# Side chains at a nanobody's interface with ComR

The target was ComR, a helix-turn-helix transcriptional repressor. The binding site lay across several of its helices and included the loop at its N-terminus.

Target sequence: MPRPPSYDRDTALSKAVSLFWLKGYHGSSMKQIEQALDMRPGSIYATFGSKDGLFSEALANYAEQGGADLSEHMASYDSIVEGLQAYLRKIAGSCADVDCAPARACLIVKTLLEASNTNQALYSQAQSVLAAIETSFAELLESAKNQGEIAAKTDCRRLARLIQSQIMGLRSMAERNLSAAELEQLGDDMAAILEAYKAQN

Starting nanobody (VHH) sequence: QWQLVESGGGLVQAGGSLRLSCTASGFAAIFAPKGWYRQTAGNEREWVAFIRLGGAANYADSVKGRFTISRDNAKNTVYLQMNSLKPEDTAVYYCAAENRRSGSVKDYWGQGTPVTVSS

Predicted complex (target, then binder):
């Protein structure tokens, strides 16, 4: 498919995601950005336009990768409900892992909180991405309902928001000094909530 | 499995405007980068425009300044606003989505919407 390749851009964006996740938008100086990306300031501005432009594309790259990871995860499961339960447990396990570099709290949520009164464009983008995540979960739950996995009366939009809030909460709680076992128990409890929505067969 | 459905094609006079829509469905399709391609009879599909989840857009040189790609994440829909249309823009327009997994890319395609620009 002939679209111009963007390998160098994607490499820079991956490095930017790591930096912005660790330091945040306001905590990342241009000097730190230059060092992290191994790029001169002129090249950064020519490629991305501004610090805001770079951050915006990094946020999109992060969300696109997260969506791809979720899609790949769900493809391993015949049952949508079981796939979602496993996903919640996977997040809990990843947040407890010492090798899970400082990616505990979600970059999108960190952006929402950091930008709410300081950068309306980034706030609006973070909000739009979170709304897209809710919609994606709602569509998945509608598929589960249509397949008979969850009760026909289920309000899938409400359940999607609940699941999103559980994920946001789980990843935020990972920033506390909780043990791996406590995080895994929380993941199990969140997954268990979905049992109440299963259709009786 | 993702589905893409285009709409908005038709007949228009040169200098006119048209807005194409592409509505995506399927789990996680909203996250995929999406674009527009076009094809004339006997030729390969030609890239037109591309947009990422956050709104960053790129255009083929032949359409820069005349075409605008945009997206509405709430509707899982991507738009192509085509202004100052020329007879050379006559083609079947296809929406495409990229699904990147583990270092590979799989493309999904709509059925296409024909656009005819009369002189």
């Amino acid at each position: 498919m002939p679209r111009p390749p963007s390998y160098d851009r994607d490499t820079a964006l991956s490095k930017a995601v790591s930096l912005f996740w660790l330091k945040g938008y306001h905590g990342s100086s241009m000097k730190q950005i230059e060092q992290a990306l191994d790029m001169r300031p002129g090249s950064i501005y020519a490629t991305f336009g501004s610090k805001d432009g770079l951050f915006s594309e990094a946020l999109a790259n992060y969300a696109e990768q997260g969506g791809a990871d979720l899609s790949e995860h769900m493809a391993s499961y015949d049952s949508i409900v079981e796939g979602l339960q496993a996903y919640l447990r996977k997040i809990a396990g990843s947040c407890a892992d010492v090798d899970c570099a400082p990616a505990r709290a979600c970059l999108i949520v960190k952006t929402l909180l950091e930008a709410s009164n300081t950068n309306q464009a980034l706030y609006s983008q973070a909000q739009s991405v979170l709304a897209a995540i809710e919609t994606s979960f709602a569509e998945l739950l509608e598929s589960a309902k249509n397949q008979g996995e969850i009760a026909a009366k289920t309000d899938c939009r409400r359940l999607a928001r609940l699941i999103q809030s559980q994920i946001m909460g789980l990843r935020s709680m990972a920033e506390r000094n909780l043990s791996a076992a406590e995080l895994e128990q929380l993941g199990d409890d969140m997954a268990a909530i979905l049992e109440a929505y299963k259709a009786q067969n | 499995q993702w589905q893409l459905v285009e709409s908005g094609g038709g007949l228009v006079q040169a200098g006119g405007s048209l807005r194409l829509s592409c509505t995506a469905s399927g789990f996680a399709a909203i996250f995929a980068p999406k674009g527009w391609y076009r094809q004339t009879a006997g030729n390969e599909r030609e890239w037109v425009a591309f947009i990422r989840l956050g709104g960053a857009a790129n255009y083929a040189d032949s359409v820069k300044g005349r075409f605008t790609i945009s997206r509405d994440n709430a509707k899982n829909t991507v738009y192509l606003q085509m202004n100052s249309l020329k007879p050379e823009d006559t083609a079947v327009y296809y929406c495409a989505a990229e699904n990147r997994r583990s270092g590979s890319v799989k493309d999904y395609w709509g059925q296409g919407t024909p656009v005819t620009v009369s002189s």

Nothing was assayed; every structure and every effect on binding was predicted by a model. Residues are numbered sequentially along each chain, not by an antibody scheme. Each variant was made from and compared with the baseline, the best design up to that point.

## CDR1 and CDR2 against the helices

The A28G variant, set against the starting design, was predicted to be an equivalent binder. In CDR1, the binder's first recognition loop, the backbone of Ala28 had hydrogen-bonded to target Ser136, whereas glycine only grazed target Ser71. New contacts between binder Tyr37 and the target's N-terminal loop may have compensated. The baseline stayed as it was.

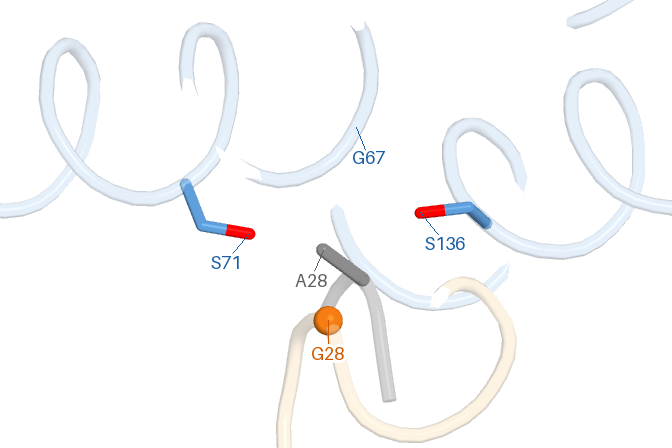
A28G, with the old side chain in gray, the new in orange, and target Gly67, Ser71 and Ser136 in blue. These views use one predicted model apiece and draw its polar contacts as dashes; the text goes by what most predictions agree on, which may be fewer bonds.

The variant combining G54L and S102L seemed, in the model, to bind far more strongly than the baseline. In CDR2, Gly54 had hardly reached the target, but leucine settled against target Leu59, Ala60, Gln125 and Val129, plausibly burying a largely nonpolar patch. In CDR3, Ser102 gave up its hydrogen bond to target Glu72, and leucine merely brushed target Gln65. The pairing left each mutation's share uncertain, and both were carried forward.

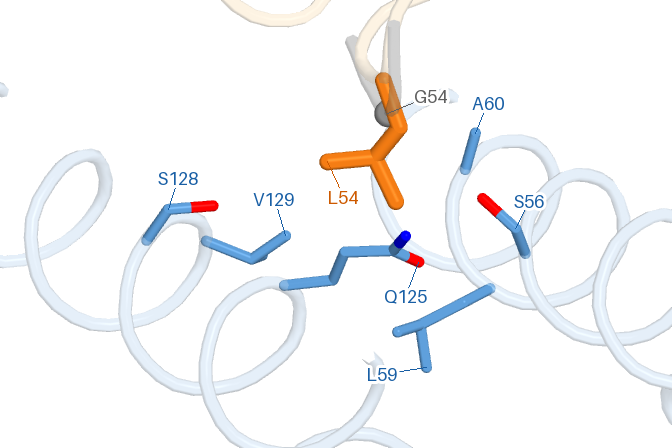
G54L beside target Leu59, Ala60, Gln125 and Val129.

## CDR3 and CDR1 across the site

Comparing N99F with the baseline returned a prediction of equivalent binding. Asparagine and phenylalanine at this CDR3 position both rested against target Ala68, so the ring apparently found nothing more to cover. Asn99 was retained.

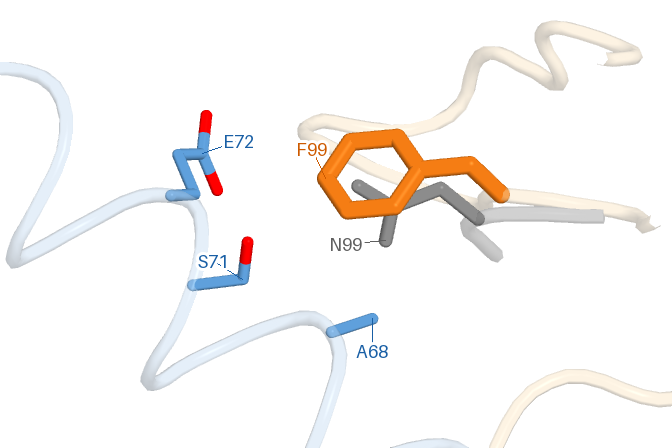
N99F near target Ala68, Ser71 and Glu72.

For the E98Q variant, predicted binding persisted about unchanged. Binder Glu98 had formed a salt bridge with target Arg3, while neutral glutamine only skimmed target Pro4. Binder Trp47 and Phe50 shifted from target Arg3 to the neighboring prolines, which suggested that this edge of the interface could rearrange cheaply. The mutation was not kept.

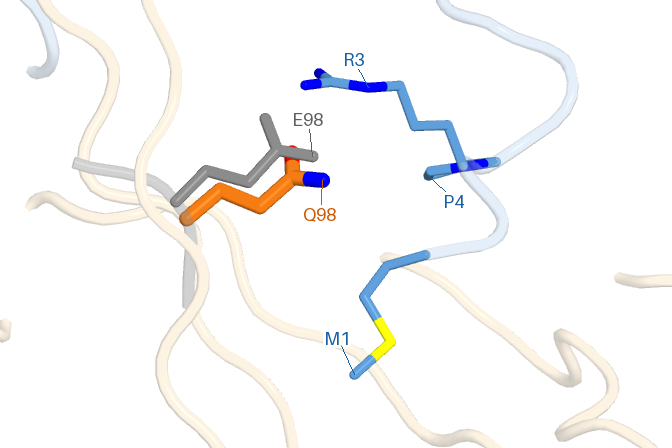
E98Q near target Met1, Arg3 and Pro4.

In the F31L variant, the binder's modelled hold on the target was stronger. Leucine in CDR1 kept phenylalanine's contacts with target Ala132 and Ile133 but let go of target Gly67. Meanwhile, binder Ile30 reached target Thr135, and binder Leu53 regained target Val129. A smaller, still hydrophobic side chain may have let the surrounding loops sit more comfortably. This variant became the baseline.

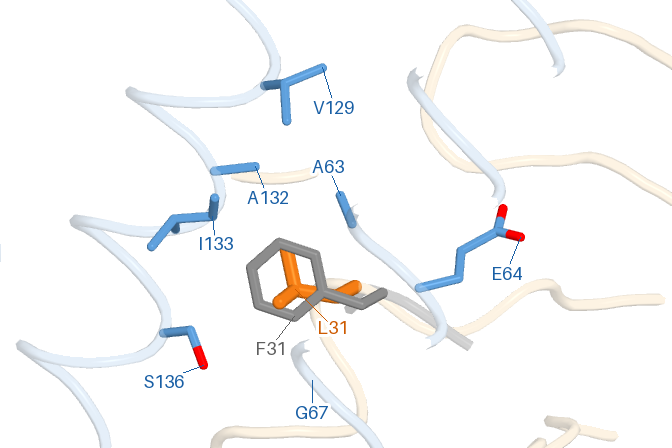
F31L among target Gly67, Val129, Ala132 and Ile133.

## The helical face and its polar borders

The variant carrying A28T and L54G was computed to be a weaker binder than the baseline. Binder Thr28 kept alanine's contact with target Gly67, touched target Leu70 and formed hydrogen bonds with target Gly67 and Ser136. Binder Gly54, however, kept only faint contact with target Ala60 and Gln125. Uncovering the patch beneath leucine probably outweighed anything threonine offered, and neither mutation was kept.

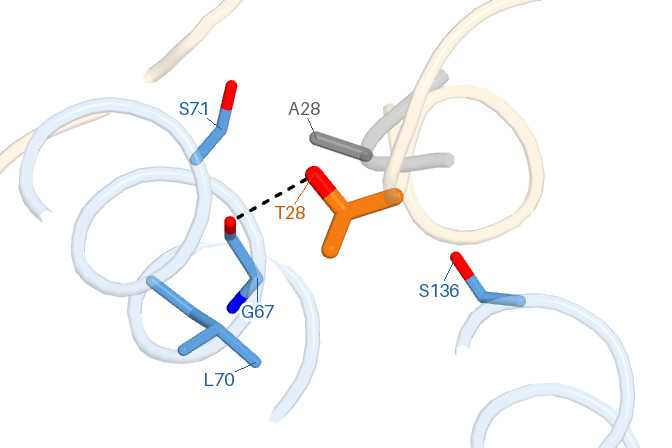
A28T beside target Gly67, Leu70, Ser71 and Ser136.

With L54D and R100L together, the model suggested far weaker binding. Binder Asp54 hydrogen-bonded to target Ser56 and still met Ala60, but lost leucine's contacts with target Leu59, Gln125 and Val129. Binder Leu100 lay against target Glu64, and arginine's salt bridge to target Asp10 was gone. A charge on a nonpolar patch and a broken ion pair could both have contributed. The baseline stood.

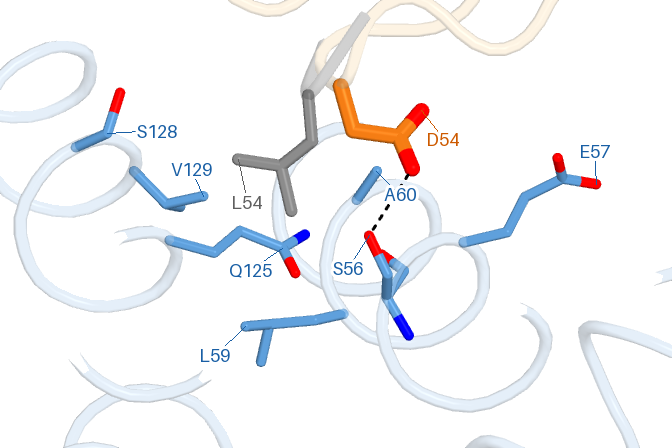
L54D among target Ser56, Leu59, Ala60, Gln125 and Val129.

Weighed against the baseline, F27K with E98Q came out worse in predicted binding. Binder Phe27 had nestled among target Leu70, Ser71, Met74, Ser136 and Leu140. Lysine made hydrogen bonds there but kept close packing only with Met74 and Leu140. Binder Gln98 again lacked the salt bridge to target Arg3. Since E98Q alone had been neutral earlier, the likelier cause was lysine's charge in hydrophobic surroundings. Both mutations were dropped.

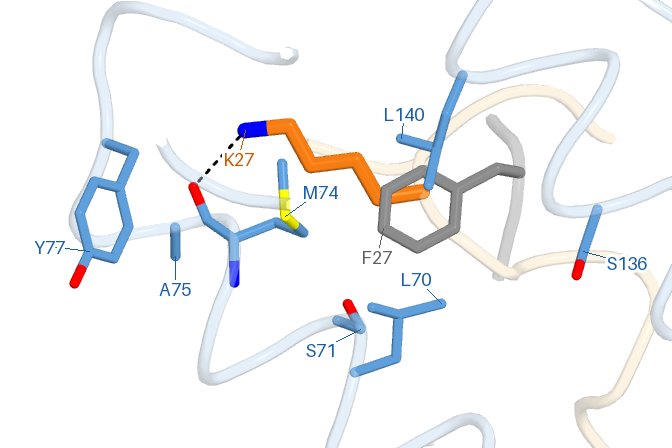
F27K among target Leu70, Ser71, Met74, Ser136 and Leu140.

For the variant pairing N58F with D107V, binding was predicted to improve. In CDR2, Asn58 had scarcely met target Arg9, whereas phenylalanine lay against it, as aromatic rings often do with arginine. Binder position 107 had no lasting target contact with either side chain, and binder Glu98 lost its salt bridge to target Arg3. The ring offered the more visible explanation, but an indirect effect of valine remained possible. Both mutations entered the baseline.

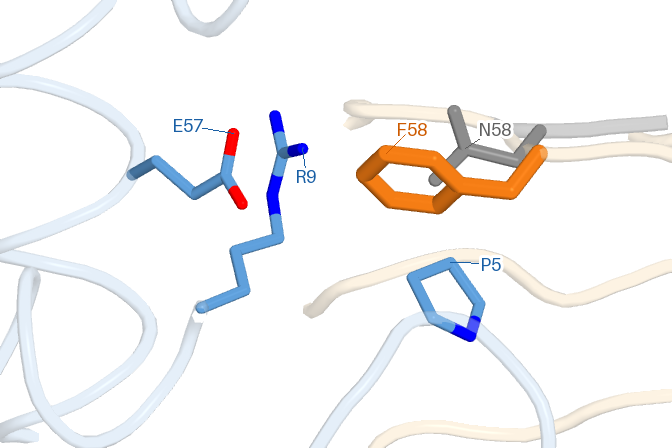
N58F near target Pro5, Arg9 and Glu57.

In the variant with L31F and R101N, the binder's computed hold was weaker. Binder Phe31 touched target Gly67 and Ala132 as well as leucine's partner, Ile133. Yet binder Ala28 lost its hydrogen bond to target Ser136, and binder Leu53 lost target Val129. Binder Asn101 stayed in reach of arginine's partners, target Ala68 and Glu72. The result fitted the earlier preference for leucine at position 31, though R101N may have contributed. Neither was adopted.

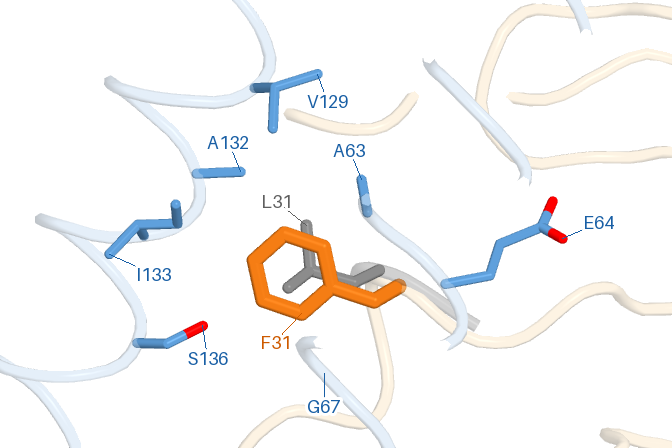
L31F among target Gly67, Val129, Ala132, Ile133 and Ser136.

## CDR2 and its neighboring loops

The A56R variant, set against the baseline, was an equivalent binder in the model. Arginine preserved alanine's contact with target Glu57 and added a salt bridge to it, but also approached the positively charged target Arg9. Attraction and repulsion may have cancelled, and the binder kept Ala56.

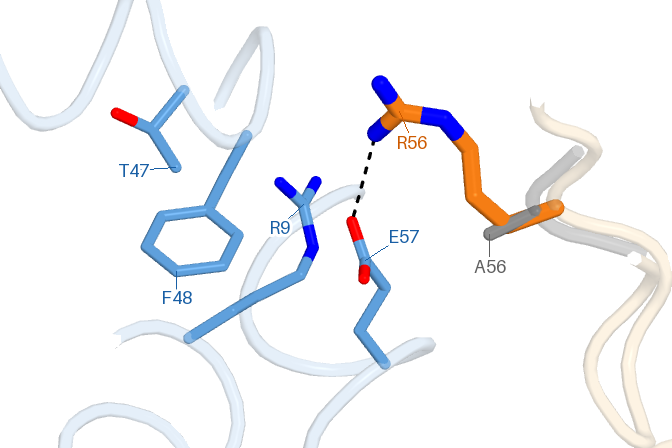
A56R near target Arg9, Thr47, Phe48 and Glu57.

The L54S variant appeared, by prediction, to bind less strongly than the baseline. Serine made only glancing contacts where binder Leu54 had covered target Leu59, Ala60, Gln125 and Val129. As a lone mutation, it isolated the value of leucine here, presumably a matter of both reach and hydrophobicity. Leu54 stayed.

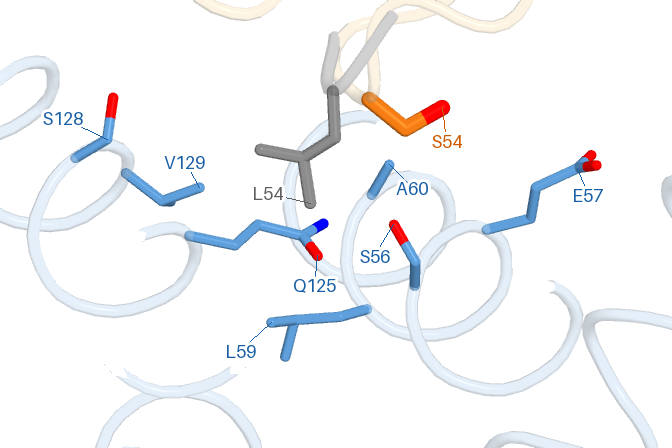
L54S among target Ser56, Leu59, Ala60, Gln125 and Val129.

The comparison of F27V plus R52S with the baseline gave about equal predicted binding. Binder Val27 kept only target Leu70 and Ser136 from phenylalanine's broad footprint. Binder Ser52 replaced arginine's salt bridges to target Asp10, Glu57 and Glu64 with a hydrogen bond to Glu57. Although binder Ile30 and Leu31 found new partners, the contacts did not readily explain why such losses were tolerated. The baseline was unchanged.

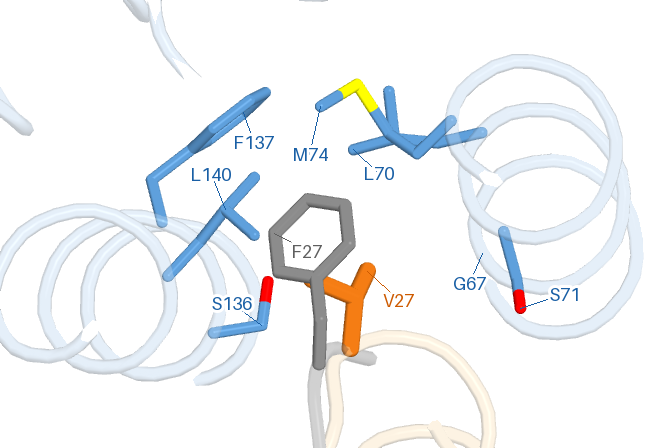
F27V among target Leu70, Met74, Ser136, Phe137 and Leu140.

For the variant joining L53F and N99L, modelled binding deteriorated. Binder Phe53 kept leucine's backbone hydrogen bond to target Glu64 but moved off target Ala60 toward Ser128 and Ala132. Binder Leu99 touched target Ala68, just as asparagine had. Binder Ala28 also lost its contacts with target Gly67 and Ser136, so a disturbed CDR1 may have mattered, though neither mutation could be singled out. Both were set aside.

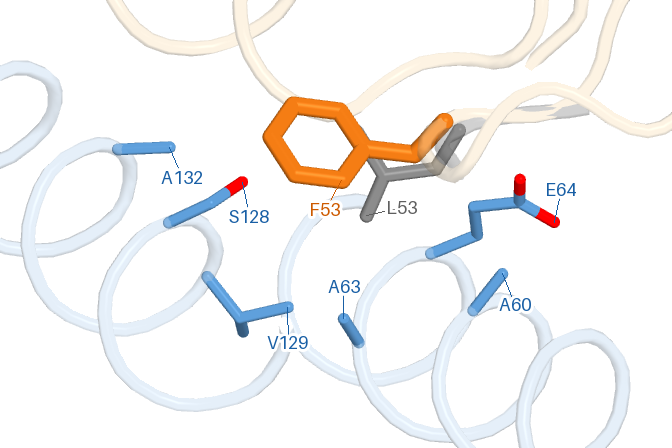
L53F among target Ala60, Glu64, Ser128, Val129 and Ala132.

In the L54Y variant, the binder's predicted grip was weaker. Tyrosine lay against target Gln125 and Ser128, abandoning leucine's contacts with target Leu59, Ala60 and Val129. Its long, rigid ring apparently could not fit the patch that leucine covered, and the mutation was not kept.

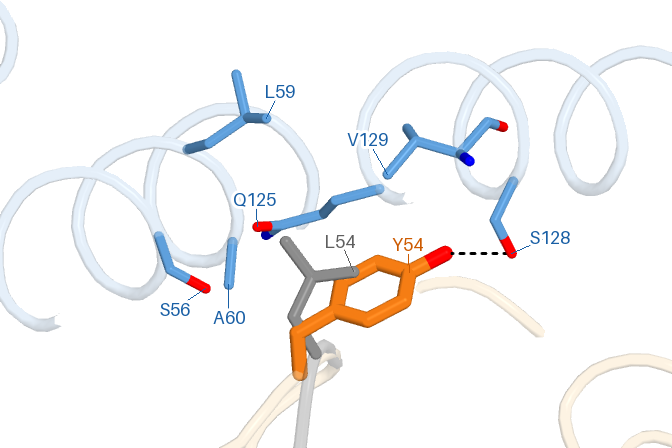
L54Y among target Leu59, Ala60, Gln125, Ser128 and Val129.

The variant with F58H and N99L was expected to be a weaker binder than the baseline. Binder His58 met target Pro5 instead of phenylalanine's partner, Arg9, while binder Leu99 again kept the contact with target Ala68. Losing the ring against Arg9 was one plausible cost. However, binder Ala28 lost the same contacts as in the other N99L variant, so that mutation could not be cleared. The baseline remained.

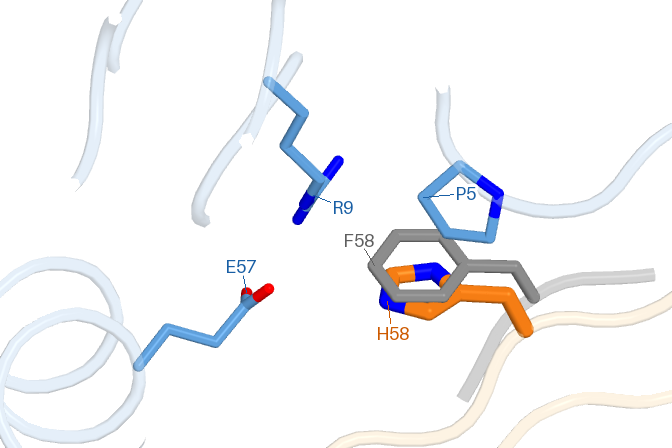
F58H near target Pro5, Arg9 and Glu57.

The model suggested that the R101K variant bound about as strongly as the baseline. Binder Arg101 had leaned on target Ala68 and Glu72, while lysine left Ala68 and formed a salt bridge with Glu72. This looked like an even trade between two positive side chains, and Arg101 was retained.

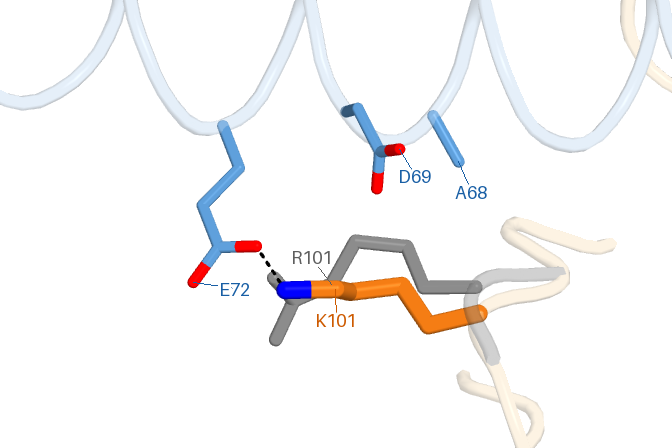
R101K near target Ala68, Asp69 and Glu72.

Relative to the baseline, L53I with L54R came out far worse in computed binding. Binder Ile53 kept target Ala60 and the backbone hydrogen bond to target Glu64, but no longer packed against Glu64 or Val129. Binder Arg54 lay along target Gln125 and Ser128, away from Leu59, Ala60 and Val129. The withdrawal of adjacent side chains from the same nonpolar surface may explain the large drop. Neither mutation was kept.

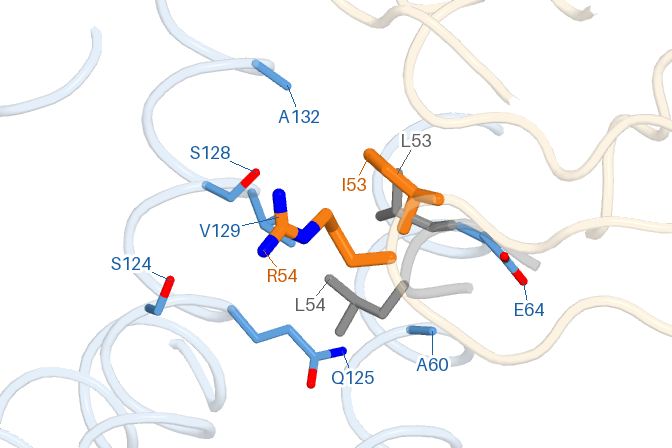
L54R and L53I among target Ala60, Glu64, Gln125, Ser128 and Val129.

## The interface as a whole

The best design in the series differed from the start by F31L, G54L, N58F, S102L and D107V. It was predicted to bind far better than the starting nanobody, and its interface was modelled with confidence.

Final sequence: QWQLVESGGGLVQAGGSLRLSCTASGFAAILAPKGWYRQTAGNEREWVAFIRLLGAAFYADSVKGRFTISRDNAKNTVYLQMNSLKPEDTAVYYCAAENRRLGSVKVYWGQGTPVTVSS

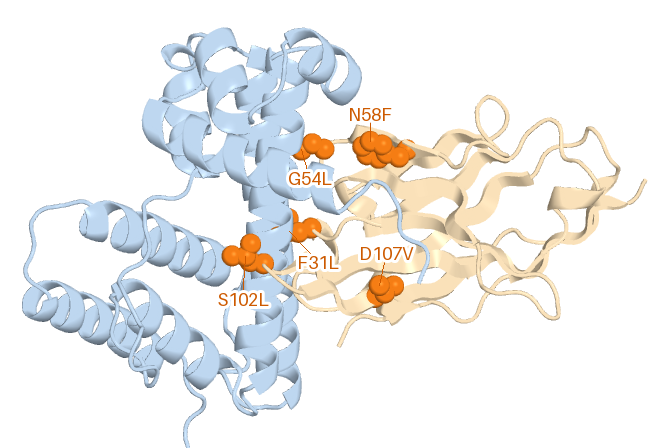
The final complex, with the target in pale blue, the binder in pale orange and the side chains that differ from the start as orange spheres.

The predictions most clearly favored medium-sized hydrophobic side chains against ComR's helices: binder Leu54 over target Leu59, Ala60, Gln125 and Val129, and binder Leu31 against target Ile133. Evidence from paired mutations also leaned toward binder Leu53 beside target Val129, binder Phe58 against target Arg9, and a nonpolar residue at binder position 27 near target Leu70.

Charged contacts counted less consistently. Variants lacking the salt bridges of binder Glu98 or Arg52 held level, new bridges at binder positions 56 and 101 brought no predicted gain, and the bridge from binder Arg100 to target Asp10 was never tested alone. The predictions argued against tiny, polar, charged or bulky aromatic replacements for binder Leu54, against phenylalanine at position 31 and, more tentatively, against lysine at position 27.